The starting design is a nanobody modelled against a family 113 glycoside hydrolase from Streptomyces. Its CDR2 loop lies against a helix and a neighbouring loop of the target, while CDR3 reaches into a cluster of aromatic side chains.

Target sequence: MDVIGIDAYWPLSEAPTRDTARLRRAWQPIRQELAAFARAQDRRVLFTEAGYVSQRGATTAPYSWTVSREPAPDEQAAAYRALLDSFTGRDWWAGVCWWMWDDWPDSGETPARLAYTPHGKPAEAVLREKWGAAQGTR

Starting nanobody: EVQLVESGGGLVQAGGSLGLSCSASGLDSISHQMGWYRQAPGKQREFVARIFLTTYTQYADTVKGRFTISRDNAKNTVYLQMNSLKPEDTAVYYCSSRRGRRGEYWGQGTLVTVSS

A model of the two together, with the target as the first chain:
């Protein structure tokens, strides 16, 4: 495999936010370091996992499924958009495997409305927009 | 499996400095968050510092400006430089590692004693 897999759960903020521009700015130094890493290794980078719960504060601790228990699908959507805006189209970036699409979280731990799934939430529309834009050039 | 081994603990006078290191094995250093926590006698373990990648750092308010976390990806080693030490910094310091959503791995700890 000519890619390096990374679980991309880096915090993007110190407080809850739905400000996509702020989240893109937080990605800039991370992206610069990853680009340098990809060049040094002569390999591409695949985000083997990334995701954000639809809870207030998801951008502060994306690896956590129990951040606040306060619904925030708009924060989730902003995080999805900021990641895709920051990486789509870079030749050293091989893509992202989102955690996770299924409506059921791990056995009873987090209800779907507070879970990682973007299904039925504004983040789903972000994915459709970005996927459609990529296909639109064909 | 991830294994973490701390070193560098010891006795130091207040106002002094001490450097800790944590050697890690069984990890992809770029993927893992690395960090330091500490536990003083009779208290809960508390966050000290963590580093994502090599440049993105976070610190507890009580150590900001005095402690610096860094890492050397080639050596799979994370460091904690502790300056301007105070008696309240006395604790067992634990290295930690987290990959993604999984739980944290912990070292055995190294004792730092700051004498007044």
């Amino acid at each position: 495999m000519d890619v390096i897999g990374i679980d991309a759960y880096w915090p993007l903020s110190e407080a809850p936010t739905r400000d996509t521009a702020r989240l893109r700015r937080a990605w800039q130094p991370i992206r610069q370091e990853l680009a340098a890493f990809a060049r040094a290794q002569d390999r591409r980078v695949l985000f083997t996992e990334a995701g954000y719960v639809s809870q207030r504060g998801a951008t502060t601790a994306p690896y956590s499924w129990t951040v606040s228990r306060e619904p925030a699908p708009d924060e989730q959507a902003a995080a999805y958009r900021a990641l895709l805006d920051s990486f789509t189209g870079r030749d050293w970036w091989a893509g992202v495997c989102w955690w996770m699409w299924d409506d059921w979280p791990d056995s009873g731990e987090t209800p779907a409305r507070l879970a990682y799934t973007p299904h039925g939430k504004p983040a789903e529309a972000v994915l459709r927009e970005k996927w459609g834009a990529a296909q639109g050039t064909r | 499996e991830v294994q973490l081994v701390e070193s560098g603990g010891g006795l130091v006078q207040a106002g002094g400095s001490l450097g800790l290191s944590c050697s890690a094995s069984g990890l992809d250093s770029i993927s893992h968050q690395m960090g330091w926590y500490r536990q003083a006698p009779g208290k809960q373990r508390e966050f000290v510092a963590r580093i994502f990648l090599t440049t993105y750092t976070q610190y507890a308010d009580t150590v900001k400006g005095r402690f610096t976390i860094s890492r050397d990806n080639a050596k799979n080693t994370v460091y904690l430089q502790m300056n301007s030490l105070k008696p309240e910094d006395t604790a067992v310091y634990y290295c930690s590692s987290r990959r993604g959503r999984r739980g944290e791995y912990w070292g055995q700890g190294t004792l730092v004693t700051v004498s007044s």

Residues are numbered sequentially along each chain, not by an antibody scheme. In CDR1, binder Ile30 rests on target Ile6 and Phe37. In CDR2, Phe52, Leu53 and Tyr56 together cover target Trp10, Pro11 and Ile30, while Thr54 and Thr55 hydrogen-bond to target Glu33. In CDR3, Arg98 leans on target Tyr63, Arg99 pairs with target Asp7, and Arg101 sits among the aromatics, forming a salt bridge with target Glu49.

Every structure and outcome here comes from comparing computer predictions, and none is measured. Each design is made from the template, meaning the best design so far, and judged against it.

## Design 1

Would swapping the template for a design with Asp28 to Tyr, Thr54 to Val and Arg101 to Tyr improve the hit? No, it is a large predicted setback. The model cannot place this binder reliably. Tyrosine lacks the charge that pairs Arg101 with target Glu49, and valine lacks the hydroxyl that Thr54 offers target Glu33, but the three mutations cannot be judged separately.

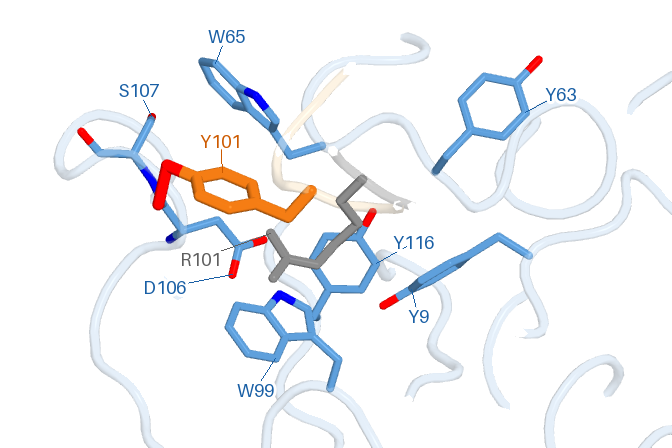
Arg101 to Tyr near target Tyr9, Tyr63, Trp99 and Tyr116, with the old side chain gray, the new one orange and target residues blue. Here and below, any dashes link polar atoms that lie close in one sampled model; the discussion ignores those that don't recur across predictions.

## Design 2

What is the verdict on Thr55 to His, Arg98 to Val and Arg101 to Gln? Unfavorable: predicted binding is weaker. His55 still reaches target Glu33, now through a backbone hydrogen bond, but Val98 loses target Tyr63. Gln101 finds hydrogen bonds to target Tyr63, Trp65 and Tyr116, yet cannot form the Glu49 salt bridge. The new bonds apparently fail to offset the combined losses.

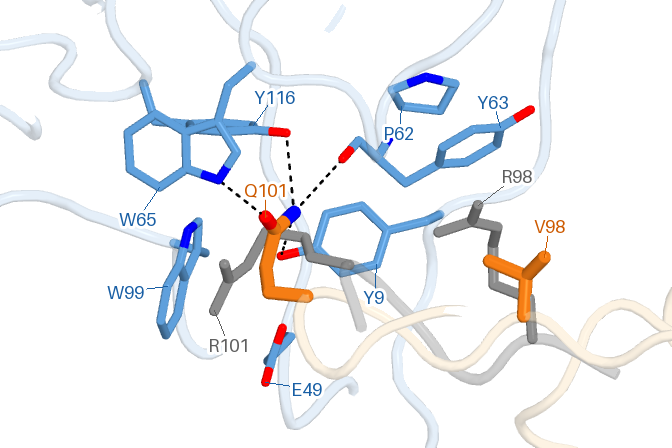
Arg101 to Gln and Arg98 to Val, with target Tyr9, Glu49, Tyr63, Trp65, Trp99 and Tyr116.

## Design 3

Are Ile30 to Ala, Tyr56 to Gly and Arg101 to Thr mutations I would regret ordering? Probably, as predicted binding gets much worse. No dependable pose emerges. Each mutation shortens a side chain that touches the target, so lost packing across all three loops is a plausible cause.

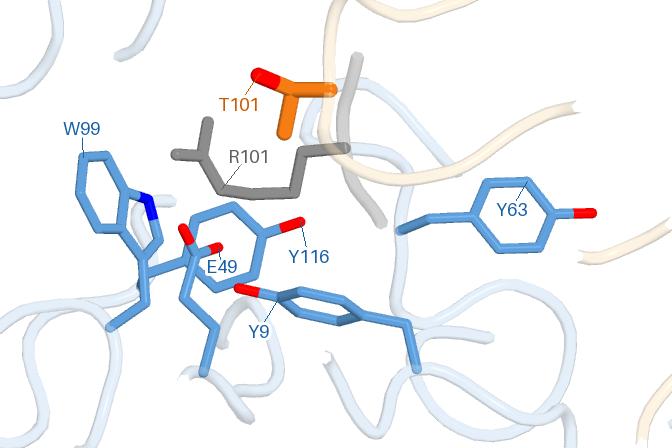
Arg101 to Thr, laid onto the template's pose, with target Tyr9, Glu49, Tyr63, Trp99 and Tyr116.

## Design 4

Does Thr55 to Lys leave the nanobody a better or a worse binder than the template? Worse, by prediction. Thr55 hydrogen-bonds to target Glu33, and lysine might seem a natural partner for that acid, but the binder's placement becomes uncertain. A long, flexible side chain may fit poorly where a short one already reaches.

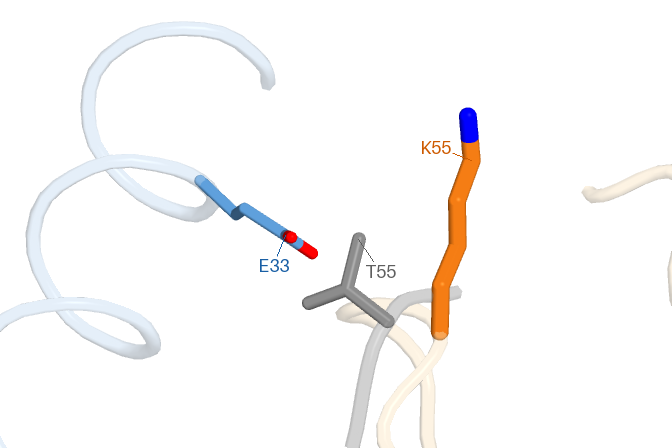
Thr55 to Lys beside target Glu33.

## Design 5

Would a design with Asp28 to Glu, Thr55 to Ala and Gln58 to Leu improve on the template? No, predicted binding falls sharply. Again the pose is unresolved. Asp28 and Gln58 only graze the target, which makes the lost hydrogen bond from Thr55 to target Glu33 a suspect, though an unproven one.

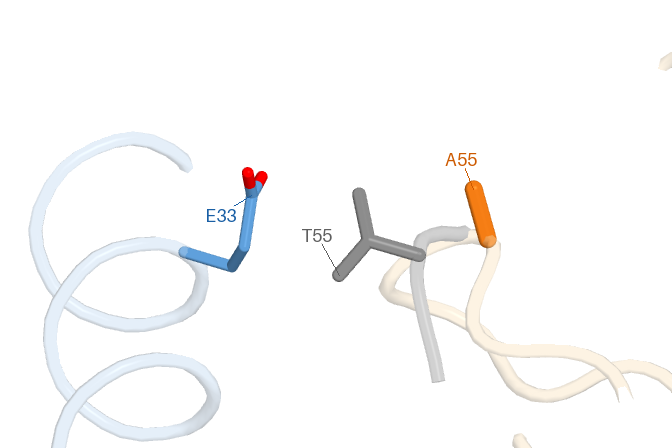
Thr55 to Ala beside target Glu33.

## Design 6

What is the verdict on Tyr56 to Asp, Arg99 to Glu and Gly100 to Tyr? Strongly unfavorable in the prediction. With no trustworthy pose, only the old contacts offer clues. Aspartate removes the ring lying on target Pro11 and Ile30, glutamate puts a like charge where Arg99 pairs with target Asp7, and tyrosine adds bulk close to the surface.

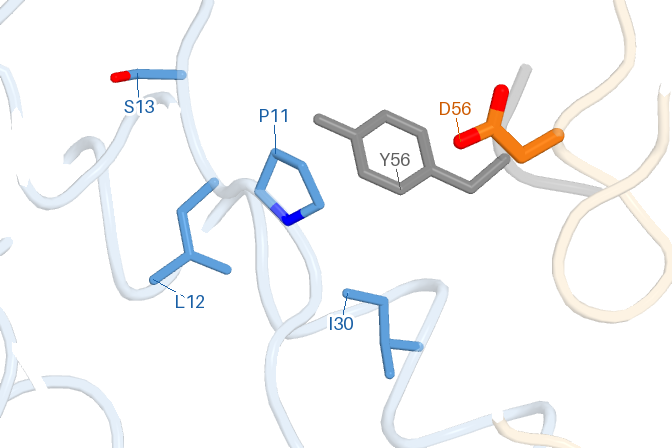
Tyr56 to Asp near target Pro11, Leu12, Ser13 and Ile30.

## Design 7

Would ordering Leu53 to Gly, Thr54 to Leu and Gly100 to Asp be cause for regret? Probably, since binding is expected to be far weaker. The model settles on no clear arrangement. Glycine removes the side chain resting on target Trp10, Ile30 and Glu33, leucine removes a hydroxyl, and aspartate brings negative charge near target Asp7. Any of these could contribute.

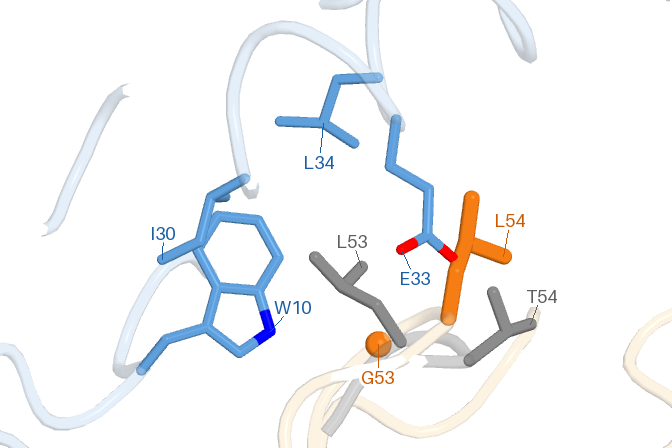
Thr54 to Leu and Leu53 to Gly, laid onto the template's pose, with target Trp10, Ile30, Glu33 and Leu34.

## Design 8

With Gln33 to Asp, does the nanobody fare better or worse against the target? Better, according to the model. Binder Gln33 only brushes target Tyr63, and the aspartate makes no lasting contact. Elsewhere, Gln58 now settles against target Pro11, so the benefit may be indirect. This design becomes the template.

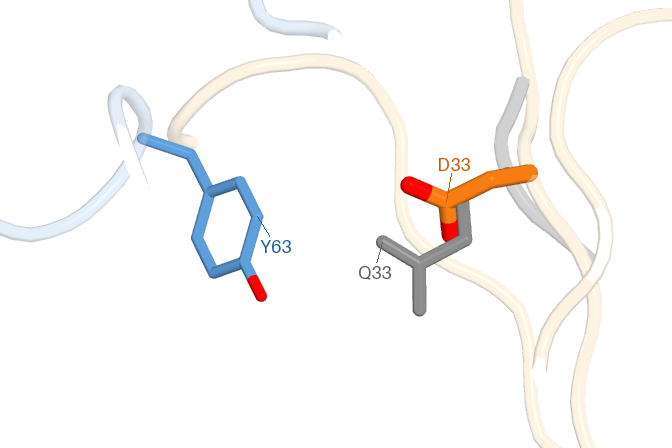
Binder Gln33 to Asp near target Tyr63.

## Design 9

Would adding Phe52 to Trp, Thr54 to Val and Thr55 to Ser improve the hit? Yes, it is a predicted improvement. Trp52 covers target Trp10 and Pro11, as phenylalanine does, but with a broader ring. Val54 gives up a side-chain hydrogen bond to target Glu33 and keeps the backbone one. Ser55 retains its predecessor's bond, and both it and Tyr56 gain backbone bonds to Glu33, although Arg102 loses a salt bridge with target Glu49.

CDR2 may now fit more snugly around Glu33, but no single mutation can take the credit. All three carry forward.

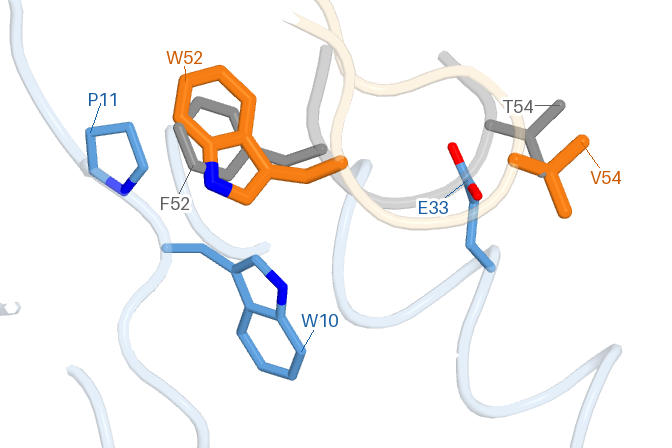
Phe52 to Trp and Thr54 to Val, with target Trp10, Pro11 and Glu33.

## Design 10

What is the verdict on His32 to Asp? Unfavorable, with weaker binding predicted. Neither residue holds a contact with the target, so the interface does not explain the result. A second acid beside binder Asp33 might unsettle CDR1.

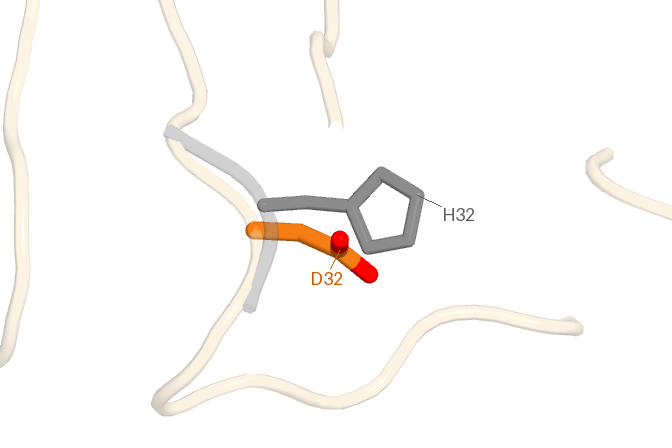
His32 to Asp, with no target residue close enough to draw.

## Design 11

Are Ser31 to Asn, Leu53 to Ser and Val54 to Thr something I would regret? Probably, for modelled binding drops steeply. Asn31 gains hydrogen bonds to the backbone of target Gly5 and Asp7, and Thr54 rests on target Trp10 and Glu33. However, Ser53 loses all of leucine's packing, and positions 54, 55 and 56 each lose a hydrogen bond to Glu33. Leucine may help seat the loop, though this design does not isolate it.

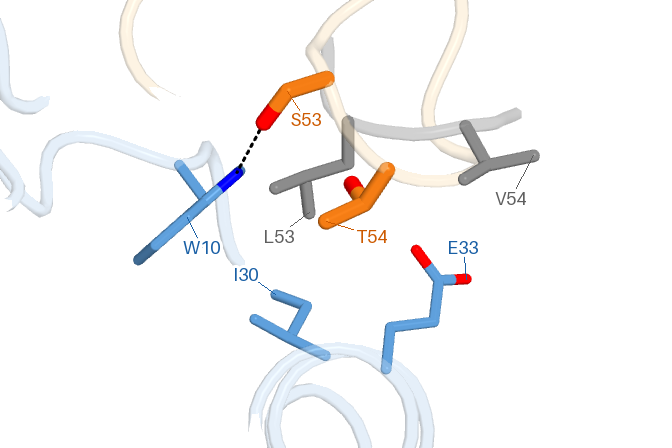
Val54 to Thr and Leu53 to Ser, with the old binder laid onto the new pose, near target Trp10, Ile30 and Glu33.

## Design 12

After Gly103 to Pro, is the nanobody expected to hold the target more tightly or less tightly than the template does? More tightly, in the prediction. Neither residue touches the target consistently, so contacts give no explanation. Proline restricts the backbone and may steady CDR3 in a useful shape. The mutation joins the template.

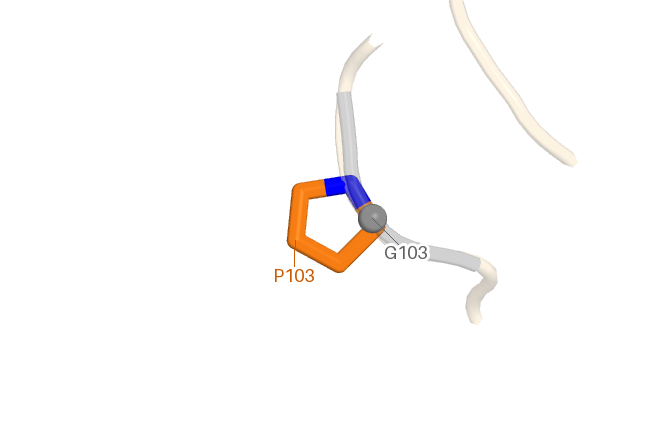
Gly103 to Pro, with no target residue close enough to draw.

## Design 13

Would swapping in Tyr56 to Phe improve the hit? No, the predicted setback is large. Phenylalanine still makes nonpolar contacts, now with target Trp10, Pro11 and Ile30, but without a hydroxyl it cannot hydrogen-bond to the Pro11 backbone. The backbone bond to target Glu33 also disappears, and a regained salt bridge from Arg102 to target Glu49 does not compensate. The hydroxyl probably holds the ring in position.

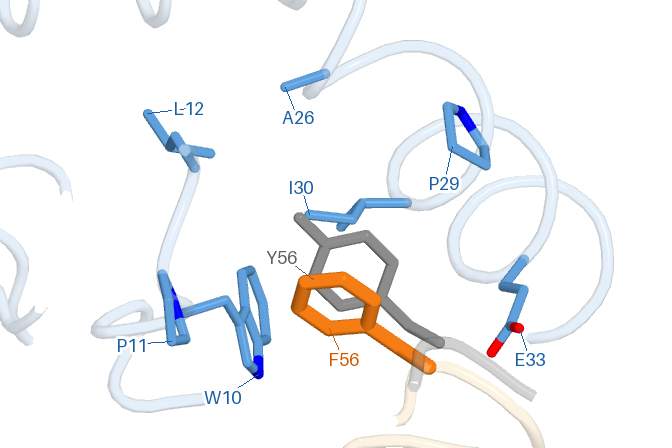
Tyr56 to Phe among target Trp10, Pro11, Pro29, Ile30 and Glu33.

## Design 14

What is the verdict on Arg98 to Val alone? Very unfavorable: computed binding is much weaker. Valine loses contact with target Tyr63, and the binder shifts. Gly100 gains a backbone bond to target Asp7, but Tyr56 loses both its hydrogen bonds and Leu53 leaves target Glu33. Arginine's long side chain seems to help orient the whole nanobody.

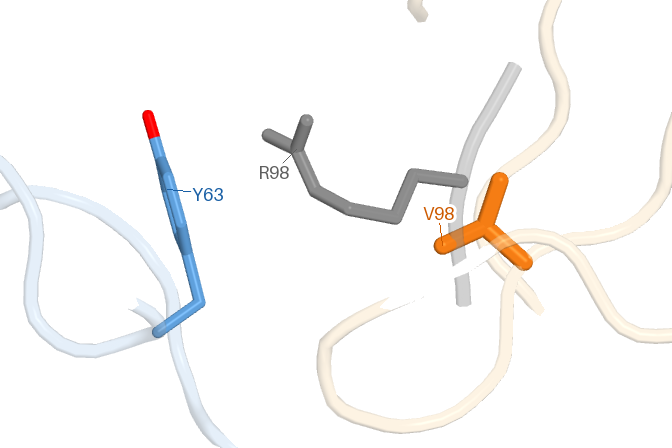
Arg98 to Val beside target Tyr63.

## Design 15

Is Arg101 to Leu an order I would regret? Probably, as predicted binding weakens. Leucine keeps the packing on target Tyr9, Tyr63, Trp99 and Tyr116 and adds Trp65, but forfeits the hydrogen bond to Tyr9 and the salt bridge with Glu49. This aromatic pocket appears to reward a charged tip as well as a nonpolar stem.

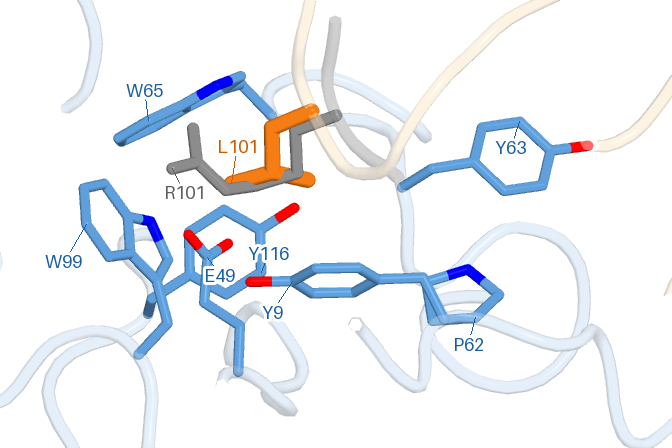
Arg101 to Leu among target Tyr9, Glu49, Tyr63, Trp65, Trp99 and Tyr116.

## Design 16

Does Trp52 to Ile leave the nanobody better or worse off than the template? Far worse, the model predicts. Isoleucine touches target Trp10 but misses Pro11, and Tyr56 and Gln58 lose their hold on Pro11 too. New contacts from binder Asp33 to target Trp10 and from Leu53 to target Leu34 do not make up for this. A flat ring is probably needed to span the patch.

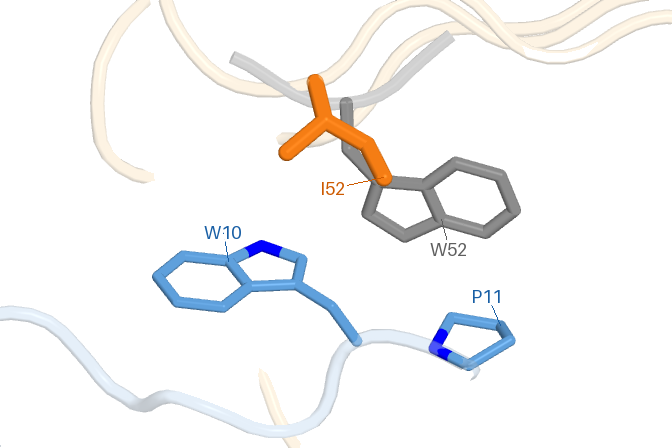
Trp52 to Ile beside target Trp10 and Pro11.

## Design 17

Would a design with Leu53 to His improve on the template? No, it is a major predicted setback. Histidine hydrogen-bonds to target Glu33 but abandons leucine's packing on Trp10, Ile30 and Glu33. Val54 and Ser55 lose their bonds to Glu33, and gains at binder Ile30, Tyr56 and Arg102 fall short. As with serine earlier, a polar residue seems ill suited to this largely hydrophobic spot.

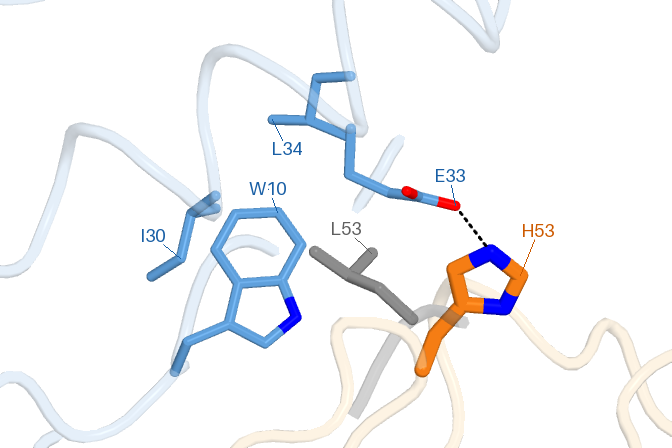
Leu53 to His near target Trp10, Ile30, Glu33 and Leu34.

## What does this target want?

The best design overall is design 12, which combines Gln33 to Asp, Phe52 to Trp, Thr54 to Val, Thr55 to Ser and Gly103 to Pro. It is predicted to bind far better than the start, with a confidently modelled interface.

Final nanobody: EVQLVESGGGLVQAGGSLGLSCSASGLDSISHDMGWYRQAPGKQREFVARIWLVSYTQYADTVKGRFTISRDNAKNTVYLQMNSLKPEDTAVYYCSSRRGRRPEYWGQGTLVTVSS

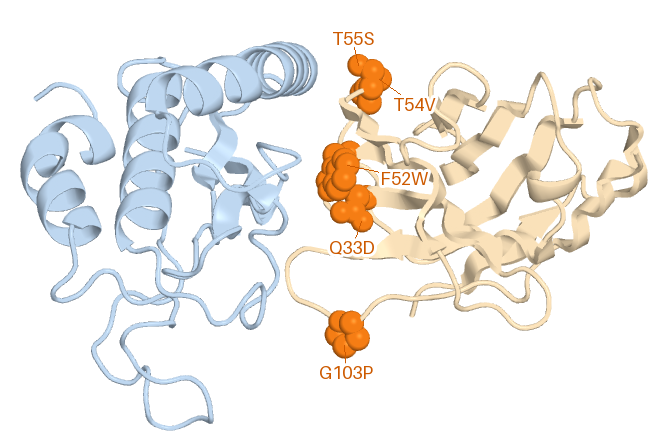
The final complex, with the target pale blue, the binder pale orange and side chains that differ from the start as orange spheres.

In CDR2, the predictions favor an aromatic ring at 52 over target Trp10 and Pro11, a hydrophobic leucine at 53, and tyrosine with its hydroxyl at 56. The backbone of residues 54 to 56 gathers around target Glu33, helped by a small hydroxyl side chain at 55.

In CDR3, they favor arginine at 98 against target Tyr63 and at 101 in the aromatic pocket beside target Glu49. Arg99 pairs with target Asp7, and binder Ile30 rests on target Phe37, though neither is tested alone. Asp33 and Pro103 appear to help without steady contact.

The predictions argue against polar residues at 53, lysine at 55, aspartate at 32, and removing the ring at 52, the hydroxyl at 56 or the arginines at 98 and 101. A new hydrogen bond is seldom a modelled gain here when it comes at the expense of existing packing or a salt bridge.